Substitutions in an antibody Fv against the ribosomal silencing factor RsfS

The starting design is an antibody Fv that sits across a helical stretch of RsfS, from a Deltaproteobacteria bacterium, and reaches onto the neighbouring strands and loops. All structures and binding outcomes here are computed, and none has been measured.

Target sequence: MAPSRGREIREDKGVSLEKSLLVARLMQDKKAQDVVVLDLRELASFTDYFVICTGRSDRQVQAIAEHLEMELRALTFRPTAVEGLGAARWVLMDLGDVVVHIFQKEVREFYDLEGLWSDAPRLDLPPEFQSAGVEEEEDIGTEST

Starting design: VH: EVQLVESGGGLIQPGGSLRLSCAASGLTISDHNMHWVRQAPGKGLEWVSVLAKSGSASYADSVKGRFTISRNNSKNTLYLQMNSLRAEDTAIYYCARQRHLPLDSWGQGTLVTVSS VL: DIQMTQSPSSVSASVGDRVTITCRASQGFEFNLAWYQQKPGKAPQLLIYAGDKRASGVPPRFSGSGSGTDFTLTITSLQPEDFASYYCQQDNMNFSATFGGGTKVEIK

Predicted structure:
Amino acid sequence: MAPSRGREIREDKGVSLEKSLLVARLMQDKKAQDVVVLDLRELASFTDYFVICTGRSDRQVQAIAEHLEMELRALTFRPTAVEGLGAARWVLMDLGDVVVHIFQKEVREFYDLEGLWSDAPRLDLPPEFQSAGVEEEEDIGTEST
Amino acid sequence: EVQLVESGGGLIQPGGSLRLSCAASGLTISDHNMHWVRQAPGKGLEWVSVLAKSGSASYADSVKGRFTISRNNSKNTLYLQMNSLRAEDTAIYYCARQRHLPLDSWGQGTLVTVSS
Amino acid sequence: DIQMTQSPSSVSASVGDRVTITCRASQGFEFNLAWYQQKPGKAPQLLIYAGDKRASGVPPRFSGSGSGTDFTLTITSLQPEDFASYYCQQDNMNFSATFGGGTKVEIK
């Protein structure tokens, strides 16, 4: 009787969780907006987590994707697939146990993966991952708008 | 209850124009991505166009430049303006609502026949 | 764009049979794949979404599965109302969608 994924999470041996949090931090390095981690372990068999973010332009989406690919390769987390990098409207990186989604805002709203997976728990991210930093960078100070 | 009702189909000669309508009840069209999907007689489903809730539109290559998707929010109605019609455009045209990813609500379709 | 290859194009079966329909995509996003049922003379209806989730009111004899680029719809005990055409569908990443060619399930 081997423990399930739930036991691995309780033992805090979640390599997939650590990989998800690493991806979220790397997204923040490139000023990604609205970073979300969805826990799919009880809802899907094809992956454990989605990590979703928004880039403000095709250039920023590409920059986020390239940053992730470079840093993850250095840590031996090579993607098994990368889709959509050319147009950079929606970049998907399949890491097996984690699937990364980098959207332009309109595309994120169009596909609404968060609605499709609305039963998936959202992970509480540390305060530095919440959108406040990205929104404050977009806001050139309250006095200079 | 969601209902989508297409109209405006009919017989038209090649090169002609038609405008299809899709009247919605039980949903607000501007809150959703709305699609046109067609089915030629005896054939499979072919995606035609989407109007995103944001107002952006996308088209299949086979209709790009000839068809225009639009909506009138006050009438809660989706439209497909079809110009330069060809025999290959003969089909039943369905409108469909995308709630998240799938097309979860479909109309019953309106037949467009392009024939001389 | 994603290309979808659906097989078989038709299958003859009897009430009570197990029917398997496959769909191969040129790109694999299991969370994007949907299956639709279309009865003769009727509009399509959503059957399965996100690869394996049944739409509201769909009986448990319908199941979806698959990974990567290969997806399967299974009917485990065919009923008279299941004689219909079935289509898979996956979104393209550029606001478009692609349907498979369809599978007609007929009475043997």
């Amino acid at each position: 009787m081997a423990p399930s994924r739930g036991r691995e999470i309780r033992e805090d041996k979640g390599v997939s969780l650590e990989k998800s949090l690493l991806v979220a931090r790397l997204m923040q390095d490139k000023k990604a907006q609205d970073v979300v981690v969805l826990d799919l372990r009880e809802l899907a068999s094809f992956t454990d987590y989605f990590v979703i973010c928004t880039g403000r332009s095709d250039r920023q989406v590409q920059a986020i994707a390239e940053h992730l690919e470079m840093e993850l390769r250095a840590l031996t987390f090579r993607p098994t697939a990368v889709e959509g990098l050319g147009a950079a409207r929606w970049v998907l990186m399949d890491l097996g146990d984690v699937v990364v989604h980098i959207f332009q805002k309109e595309v994120r709203e169009f596909y609404d993966l968060e609605g499709l997976w609305s039963d998936a728990p959202r992970l509480d991210l540390p305060p530095e991952f919440q959108s406040a930093g990205v929104e404050e960078e977009e806001d050139i100070g309250t006095e200079s708008t | 209850e969601v209902q989508l009702v297409e109209s405006g189909g009919g017989l038209i000669q090649p090169g002609g124009s038609l405008r299809l309508s899709c009247a919605a009840s039980g949903l607000t069209i501007s809150d959703h991505n709305m699609h046109w999907v067609r089915q030629a007689p005896g054939k499979g489903l072919e995606w035609v166009s989407v109007l995103a809730k944001s107002g952006s539109a996308s088209y299949a290559d086979s209709v790009k430049g000839r068809f225009t998707i639009s909506r009138n929010n006050s009438k809660n109605t989706l439209y497909l303006q079809m110009n330069s019609l060809r025999a290959e455009d003969t089909a039943i045209y369905y409108c469909a609502r995308q709630r998240h990813l799938p097309l979860d609500s479909w109309g019953q379709g309106t037949l467009v026949t392009v024939s001389s | 764009d994603i290309q979808m290859t659906q097989s078989p194009s038709s299958v003859s079966a009897s009430v009570g049979d197990r029917v398997t329909i496959t769909c191969r995509a040129s790109q694999g996003f299991e969370f994007n794949l949907a299956w639709y049922q279309q009865k003769p003379g009727k509009a399509p209806q959503l059957l399965i979404y996100a690869g394996d989730k049944r739409a509201s009111g769909v009986p448990p004899r319908f199941s979806g599965s698959g990974s990567g680029t290969d997806f399967t719809l299974t009917i485990t005990s065919l009923q008279p109302e299941d004689f219909a055409s079935y289509y898979c569908q996956q979104d393209n990443m550029n606001f478009s969608a692609t349907f498979g060619g369809g599978t007609k399930v007929e009475i043997k």

Antibody residues carry H: for the heavy chain or L: for the light chain and are numbered sequentially along each chain. Residues without a prefix belong to the target.

The heavy chain surrounds Phe110 with H:Asn33, H:Val50, H:Ala52 and H:Gln98, while H:Ser54 and H:Ser56 hydrogen bond to Glu106. From the light chain, L:Phe95 lies along the same helix and L:Phe31 rests in a largely hydrophobic patch around Trp90. Each round is compared with the reference, the best design so far.

Round 1 changes H:alanine 52 to leucine and L:glutamate 30 to glycine. Predicted affinity stands far below that of the reference. H:Ala52 in CDR-H2 lies against Phe110, and L:Glu30 in CDR-L1 against Phe46. The variant cannot be placed reliably, so its contacts are unknown. Leucine may crowd Phe110, and glycine removes a side chain and may loosen the loop, but either could be responsible.

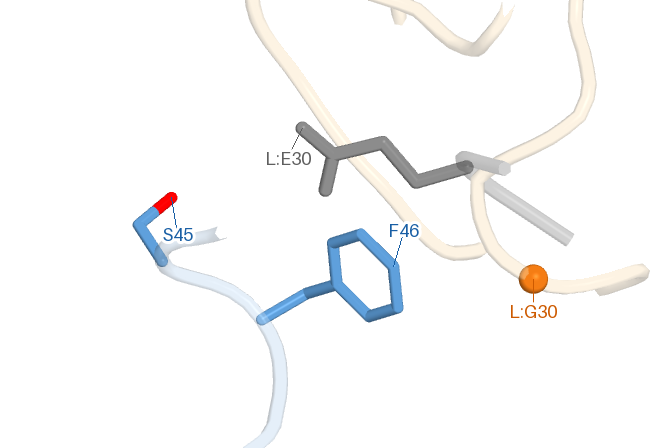
L:glutamate 30 to glycine near Ser45 and Phe46, overlaid on the earlier pose, with the old side chain gray, the new residue orange and target residues blue. In every panel, a dashed line is a polar contact in that particular model; the text counts only contacts that most of the models share.

Round 2 changes H:lysine 53 to tyrosine. Under this variant, interaction with the target is predicted to be strongly disfavoured. The CDR-H2 lysine only grazes Glu109, and no dependable binding position emerges with tyrosine. So faint a contact does not explain the loss, though a positive charge may be useful near this acidic residue.

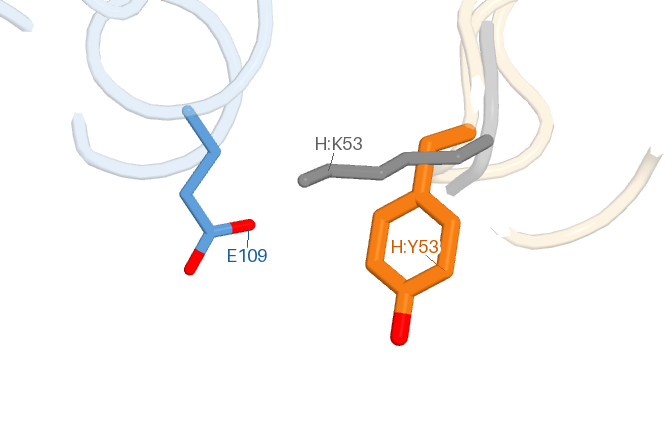
H:lysine 53 to tyrosine near Glu109, overlaid on the earlier pose.

Round 3 changes H:valine 50 to tryptophan. In a word, the prediction is worse, and by a wide margin. The compact CDR-H2 valine helps cradle Phe110, whereas the tryptophan variant has no trustworthy docked arrangement. A large indole probably takes up space that the target's ring needs.

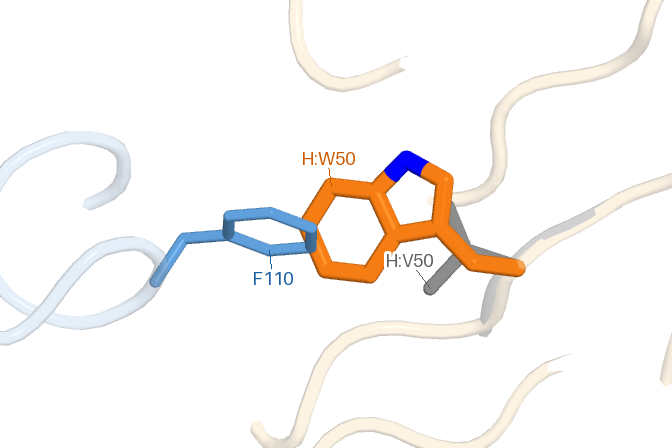
H:valine 50 to tryptophan beside Phe110, overlaid on the earlier pose.

Round 4 changes H:valine 50 to leucine and L:phenylalanine 29 to tyrosine. The variant is modelled to bind far less strongly than the reference. The original residues touch Phe110 and Leu92 respectively, and the new placement is too uncertain to interpret. A second failed enlargement of H:Val50 fits a tight space, but the hydroxyl added in CDR-L1 could also be costly near a hydrophobic leucine.

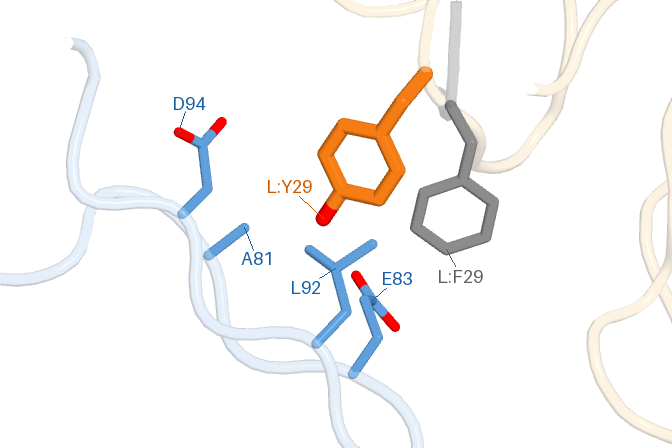
L:phenylalanine 29 to tyrosine among Ala81, Glu83, Leu92 and Asp94.

Round 5 changes L:phenylalanine 95 to tyrosine. This substitution is expected to strengthen the complex. The CDR-L3 ring keeps its packing against Val107, Phe110 and Tyr111, along with the backbone hydrogen bond to Tyr111, while giving up contact with Glu106. The contacts offer no clear cause for the gain, although a hydroxyl may suit the polar edge of the site near Arg89. The variant becomes the reference.

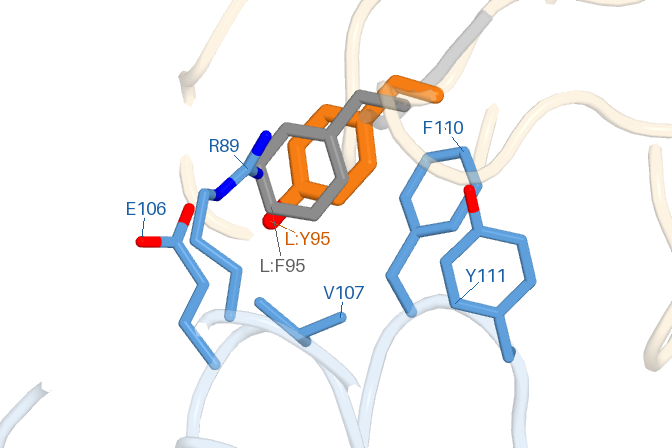
L:phenylalanine 95 to tyrosine with Arg89, Glu106, Val107, Phe110 and Tyr111.

Round 6 changes H:serine 54 to isoleucine. This variant is predicted to bind the target worse. Serine in CDR-H2 both touches Glu106 and hydrogen bonds to it, while isoleucine can only touch it. Replacing a carboxylate's polar partner with hydrocarbon is the likely cost, and a new hydrogen bond from L:Asp52 to Ser45 does not make up for it. The serine stays.

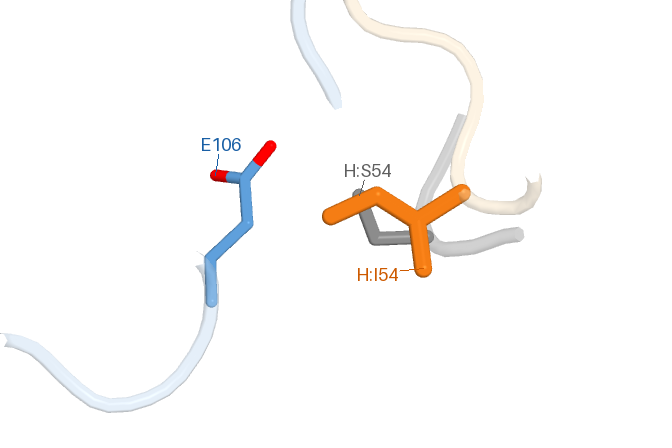
H:serine 54 to isoleucine beside Glu106.

Round 7 changes L:asparagine 32 to leucine and L:tyrosine 49 to glycine. Computed affinity stands above that of the reference. In CDR-L1, the asparagine has no persistent contact, whereas leucine packs against Trp90, a natural partner for a nonpolar side chain. The framework glycine gives up the tyrosine's contact with Leu116, which L:Lys53 now touches.

Elsewhere, L:Phe29 reaches Asp94 and L:Asp91 gains a hydrogen bond to Tyr111, while the bonds from H:Gln98 to the Phe110 backbone and from the L:Asn92 backbone to Tyr111 disappear. The leucine is a plausible source of the gain, but it is not tested alone. Both substitutions are carried forward.

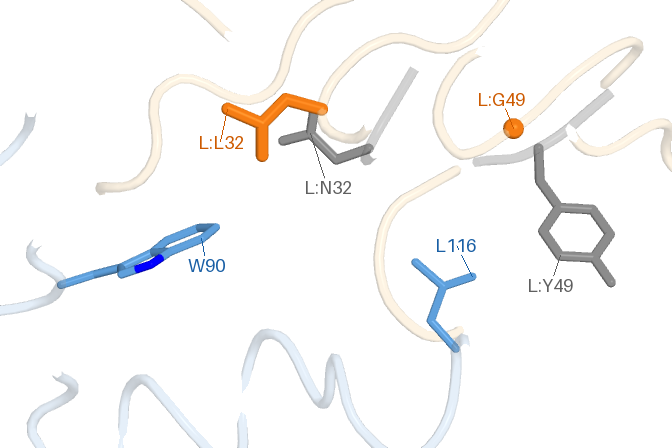
L:asparagine 32 to leucine and L:tyrosine 49 to glycine, with Trp90 and Leu116.

Round 8 changes L:tyrosine 95 to methionine. With this substitution, the interaction is expected to be heavily disfavoured. Methionine retains the Phe110 contact and the backbone hydrogen bond to Tyr111, but no longer packs against Val107 or Tyr111. L:Phe31 and L:Ala50 also lose Trp117, and L:Lys53 loses Leu116. A thin, flexible side chain apparently cannot cover this surface as a ring does, so tyrosine is kept.

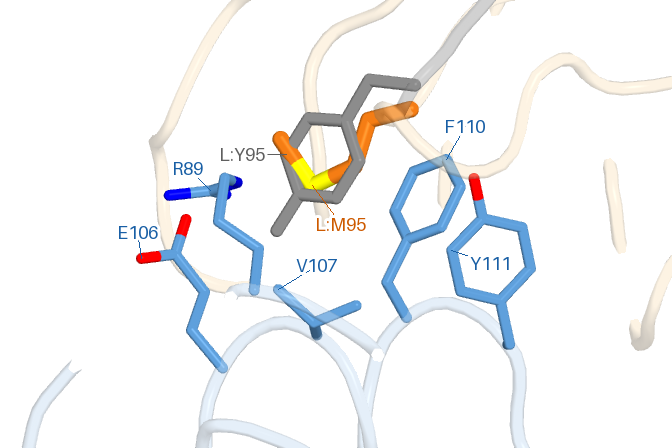
L:tyrosine 95 to methionine with Arg89, Glu106, Val107, Phe110 and Tyr111.

Round 9 changes L:glycine 49 back to tyrosine and L:aspartate 91 to alanine. The one-word summary of the prediction is better. Tyrosine again covers Leu116, while alanine in CDR-L3 gives up the aspartate's packing and hydrogen bond with Tyr111. The H:Gln98 and L:Asn92 hydrogen bonds return, and L:Gln27 forms one with Glu83. Lost are the contacts of L:Phe29 with Asp94 and L:Lys53 with Leu116, and a hydrogen bond from L:Asn94 to Arg89.

Restored packing may help, as may removing a charge that is costly to bury beside aromatic rings. The two effects cannot be separated, and both substitutions enter the reference.

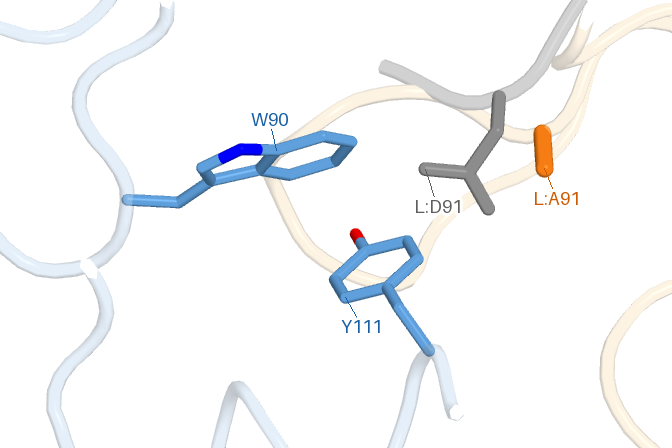
L:aspartate 91 to alanine near Trp90 and Tyr111.

Round 10 changes H:serine 54 to aspartate and L:phenylalanine 31 to leucine. Predicted binding is much weaker than that of the reference. Aspartate loses the hydrogen bond to Glu106 and hardly reaches it, as like charges would suggest. In CDR-L1, phenylalanine touches Phe46, Phe50, Trp90, Leu92, His101, Leu113 and Trp117, of which leucine keeps only Phe46 and Phe50. The antibody shifts, H:Gln98 loses its hydrogen bond, and L:Gln27 and L:Phe29 lose their interactions with Glu83. Repulsion and an underfilled pocket may both contribute.

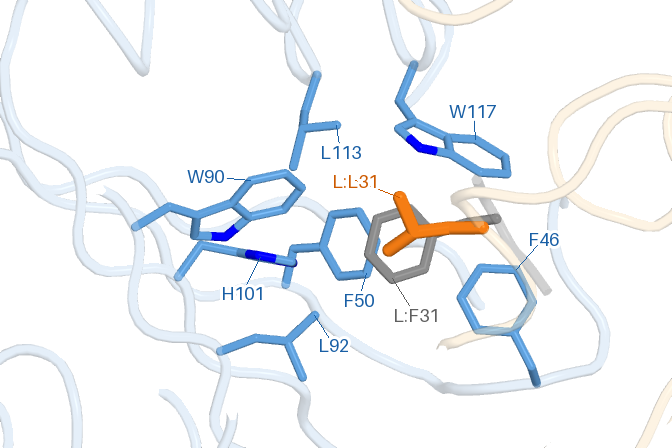
L:phenylalanine 31 to leucine among Phe46, Phe50, Trp90, Leu92, His101, Leu113 and Trp117.

Round 11 changes H:serine 54 to arginine. The complex is expected to weaken greatly. Arginine packs against Glu106 and forms a salt bridge in place of the serine's hydrogen bond. However, the hydrogen bonds from L:Gln27 to Glu83 and from the L:Met93 backbone to Tyr111 are lost. Taken with isoleucine and aspartate, this suggests that the position needs a small, neutral hydrogen-bond donor, and that an opposite charge is not enough.

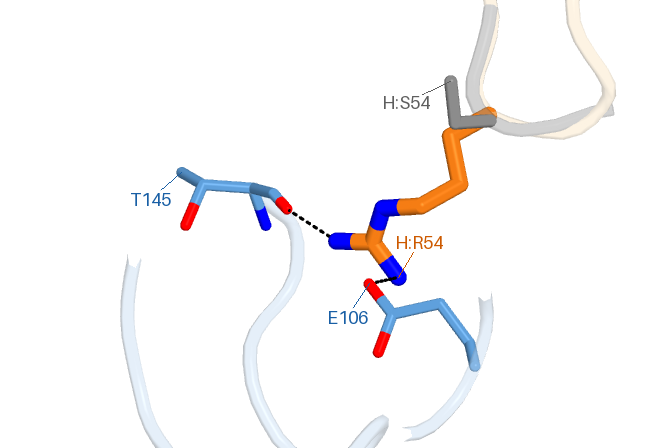
H:serine 54 to arginine with Glu106 and Thr145, the old binder overlaid on the new pose.

Round 12 changes H:asparagine 33 to glutamine and L:tyrosine 95 to glutamate. This variant is computed to bind far worse. H:Asn33 in CDR-H1 touches Phe110 and hydrogen bonds to its backbone. In the current reference, L:Tyr95 adds a hydrogen bond to Arg89 to its helix contacts. No reliable arrangement is found for the variant. Glutamine may overshoot the backbone, and glutamate puts charge where a ring covered nonpolar surface, but their shares are unknown.

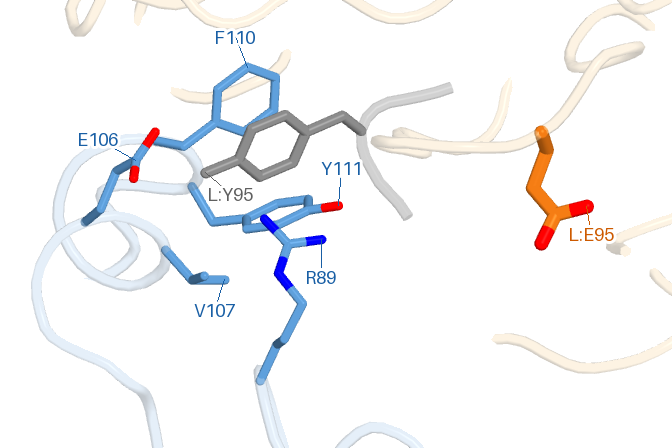
L:tyrosine 95 to glutamate with Arg89, Glu106, Val107, Phe110 and Tyr111, overlaid on the earlier pose.

Round 13 changes H:glutamine 98 to phenylalanine and L:aspartate 52 to isoleucine. Modelled affinity falls far below that of the reference. In CDR-H3, phenylalanine cannot replace the glutamine's hydrogen bond to the Phe110 backbone and finds no lasting contact. In CDR-L2, aspartate only brushes Ser45, whereas isoleucine packs against Ala44 and Trp117, and L:Lys53 gains a salt bridge to Asp119. These gains may be outweighed by the lost central bond, though neither substitution is isolated.

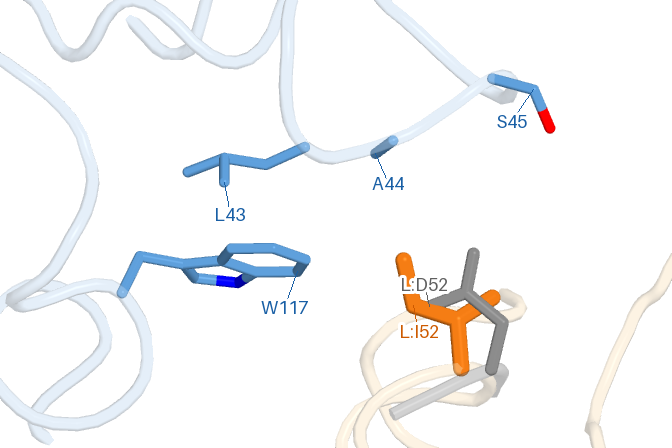
L:aspartate 52 to isoleucine near Leu43, Ala44, Ser45 and Trp117.

Round 14 changes H:glutamine 98 to tyrosine and L:tyrosine 95 to tryptophan. Under this pair, interaction with the target is predicted to be strongly disfavoured. H:Tyr98 hydrogen bonds to the backbone of Tyr111 instead of Phe110. L:Trp95 keeps the helix contacts and adds Glu106, but loses the bond to Arg89, and L:Gln27 loses its bond to Glu83. Larger rings may crowd this region, although the blame cannot be assigned to either one.

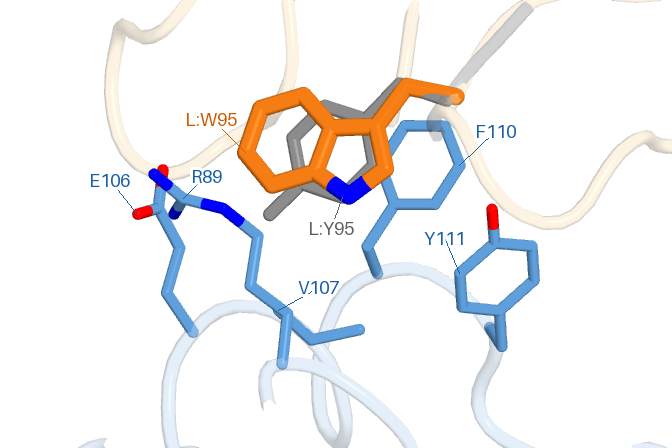
L:tyrosine 95 to tryptophan with Arg89, Glu106, Val107, Phe110 and Tyr111.

The best design overall comes from round 9 and carries L:asparagine 32 to leucine, L:aspartate 91 to alanine and L:phenylalanine 95 to tyrosine. It is predicted to bind far better than the start, with a confidently modelled interface.

Final design: VH: EVQLVESGGGLIQPGGSLRLSCAASGLTISDHNMHWVRQAPGKGLEWVSVLAKSGSASYADSVKGRFTISRNNSKNTLYLQMNSLRAEDTAIYYCARQRHLPLDSWGQGTLVTVSS VL: DIQMTQSPSSVSASVGDRVTITCRASQGFEFLLAWYQQKPGKAPQLLIYAGDKRASGVPPRFSGSGSGTDFTLTITSLQPEDFASYYCQQANMNYSATFGGGTKVEIK

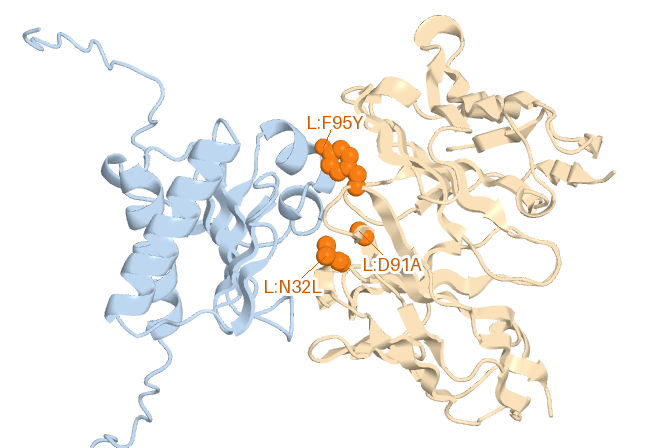
The whole final complex, with the target pale blue, the binder pale orange and side chains that differ from the start as orange spheres.

The predictions favour a binder that fits closely around Phe110 and Tyr111. That means compact nonpolar residues at H:Val50 and H:Ala52, amides at H:Asn33 and H:Gln98 to bond with the Phe110 backbone, and L:Tyr95 to cover the helix and reach Arg89. Glu106 is best met by the small hydroxyl of H:Ser54.

On the neighbouring hydrophobic surface, they favour the ring of L:Phe31 in its pocket, L:Leu32 against Trp90, L:Tyr49 over Leu116 and a small, uncharged L:Ala91, although the evidence for these comes from paired substitutions. They argue against added bulk around Phe110, replacing H:Lys53 with tyrosine, charged or hydrophobic replacements for H:Ser54, and removing the rings of L:Phe31 or L:Tyr95.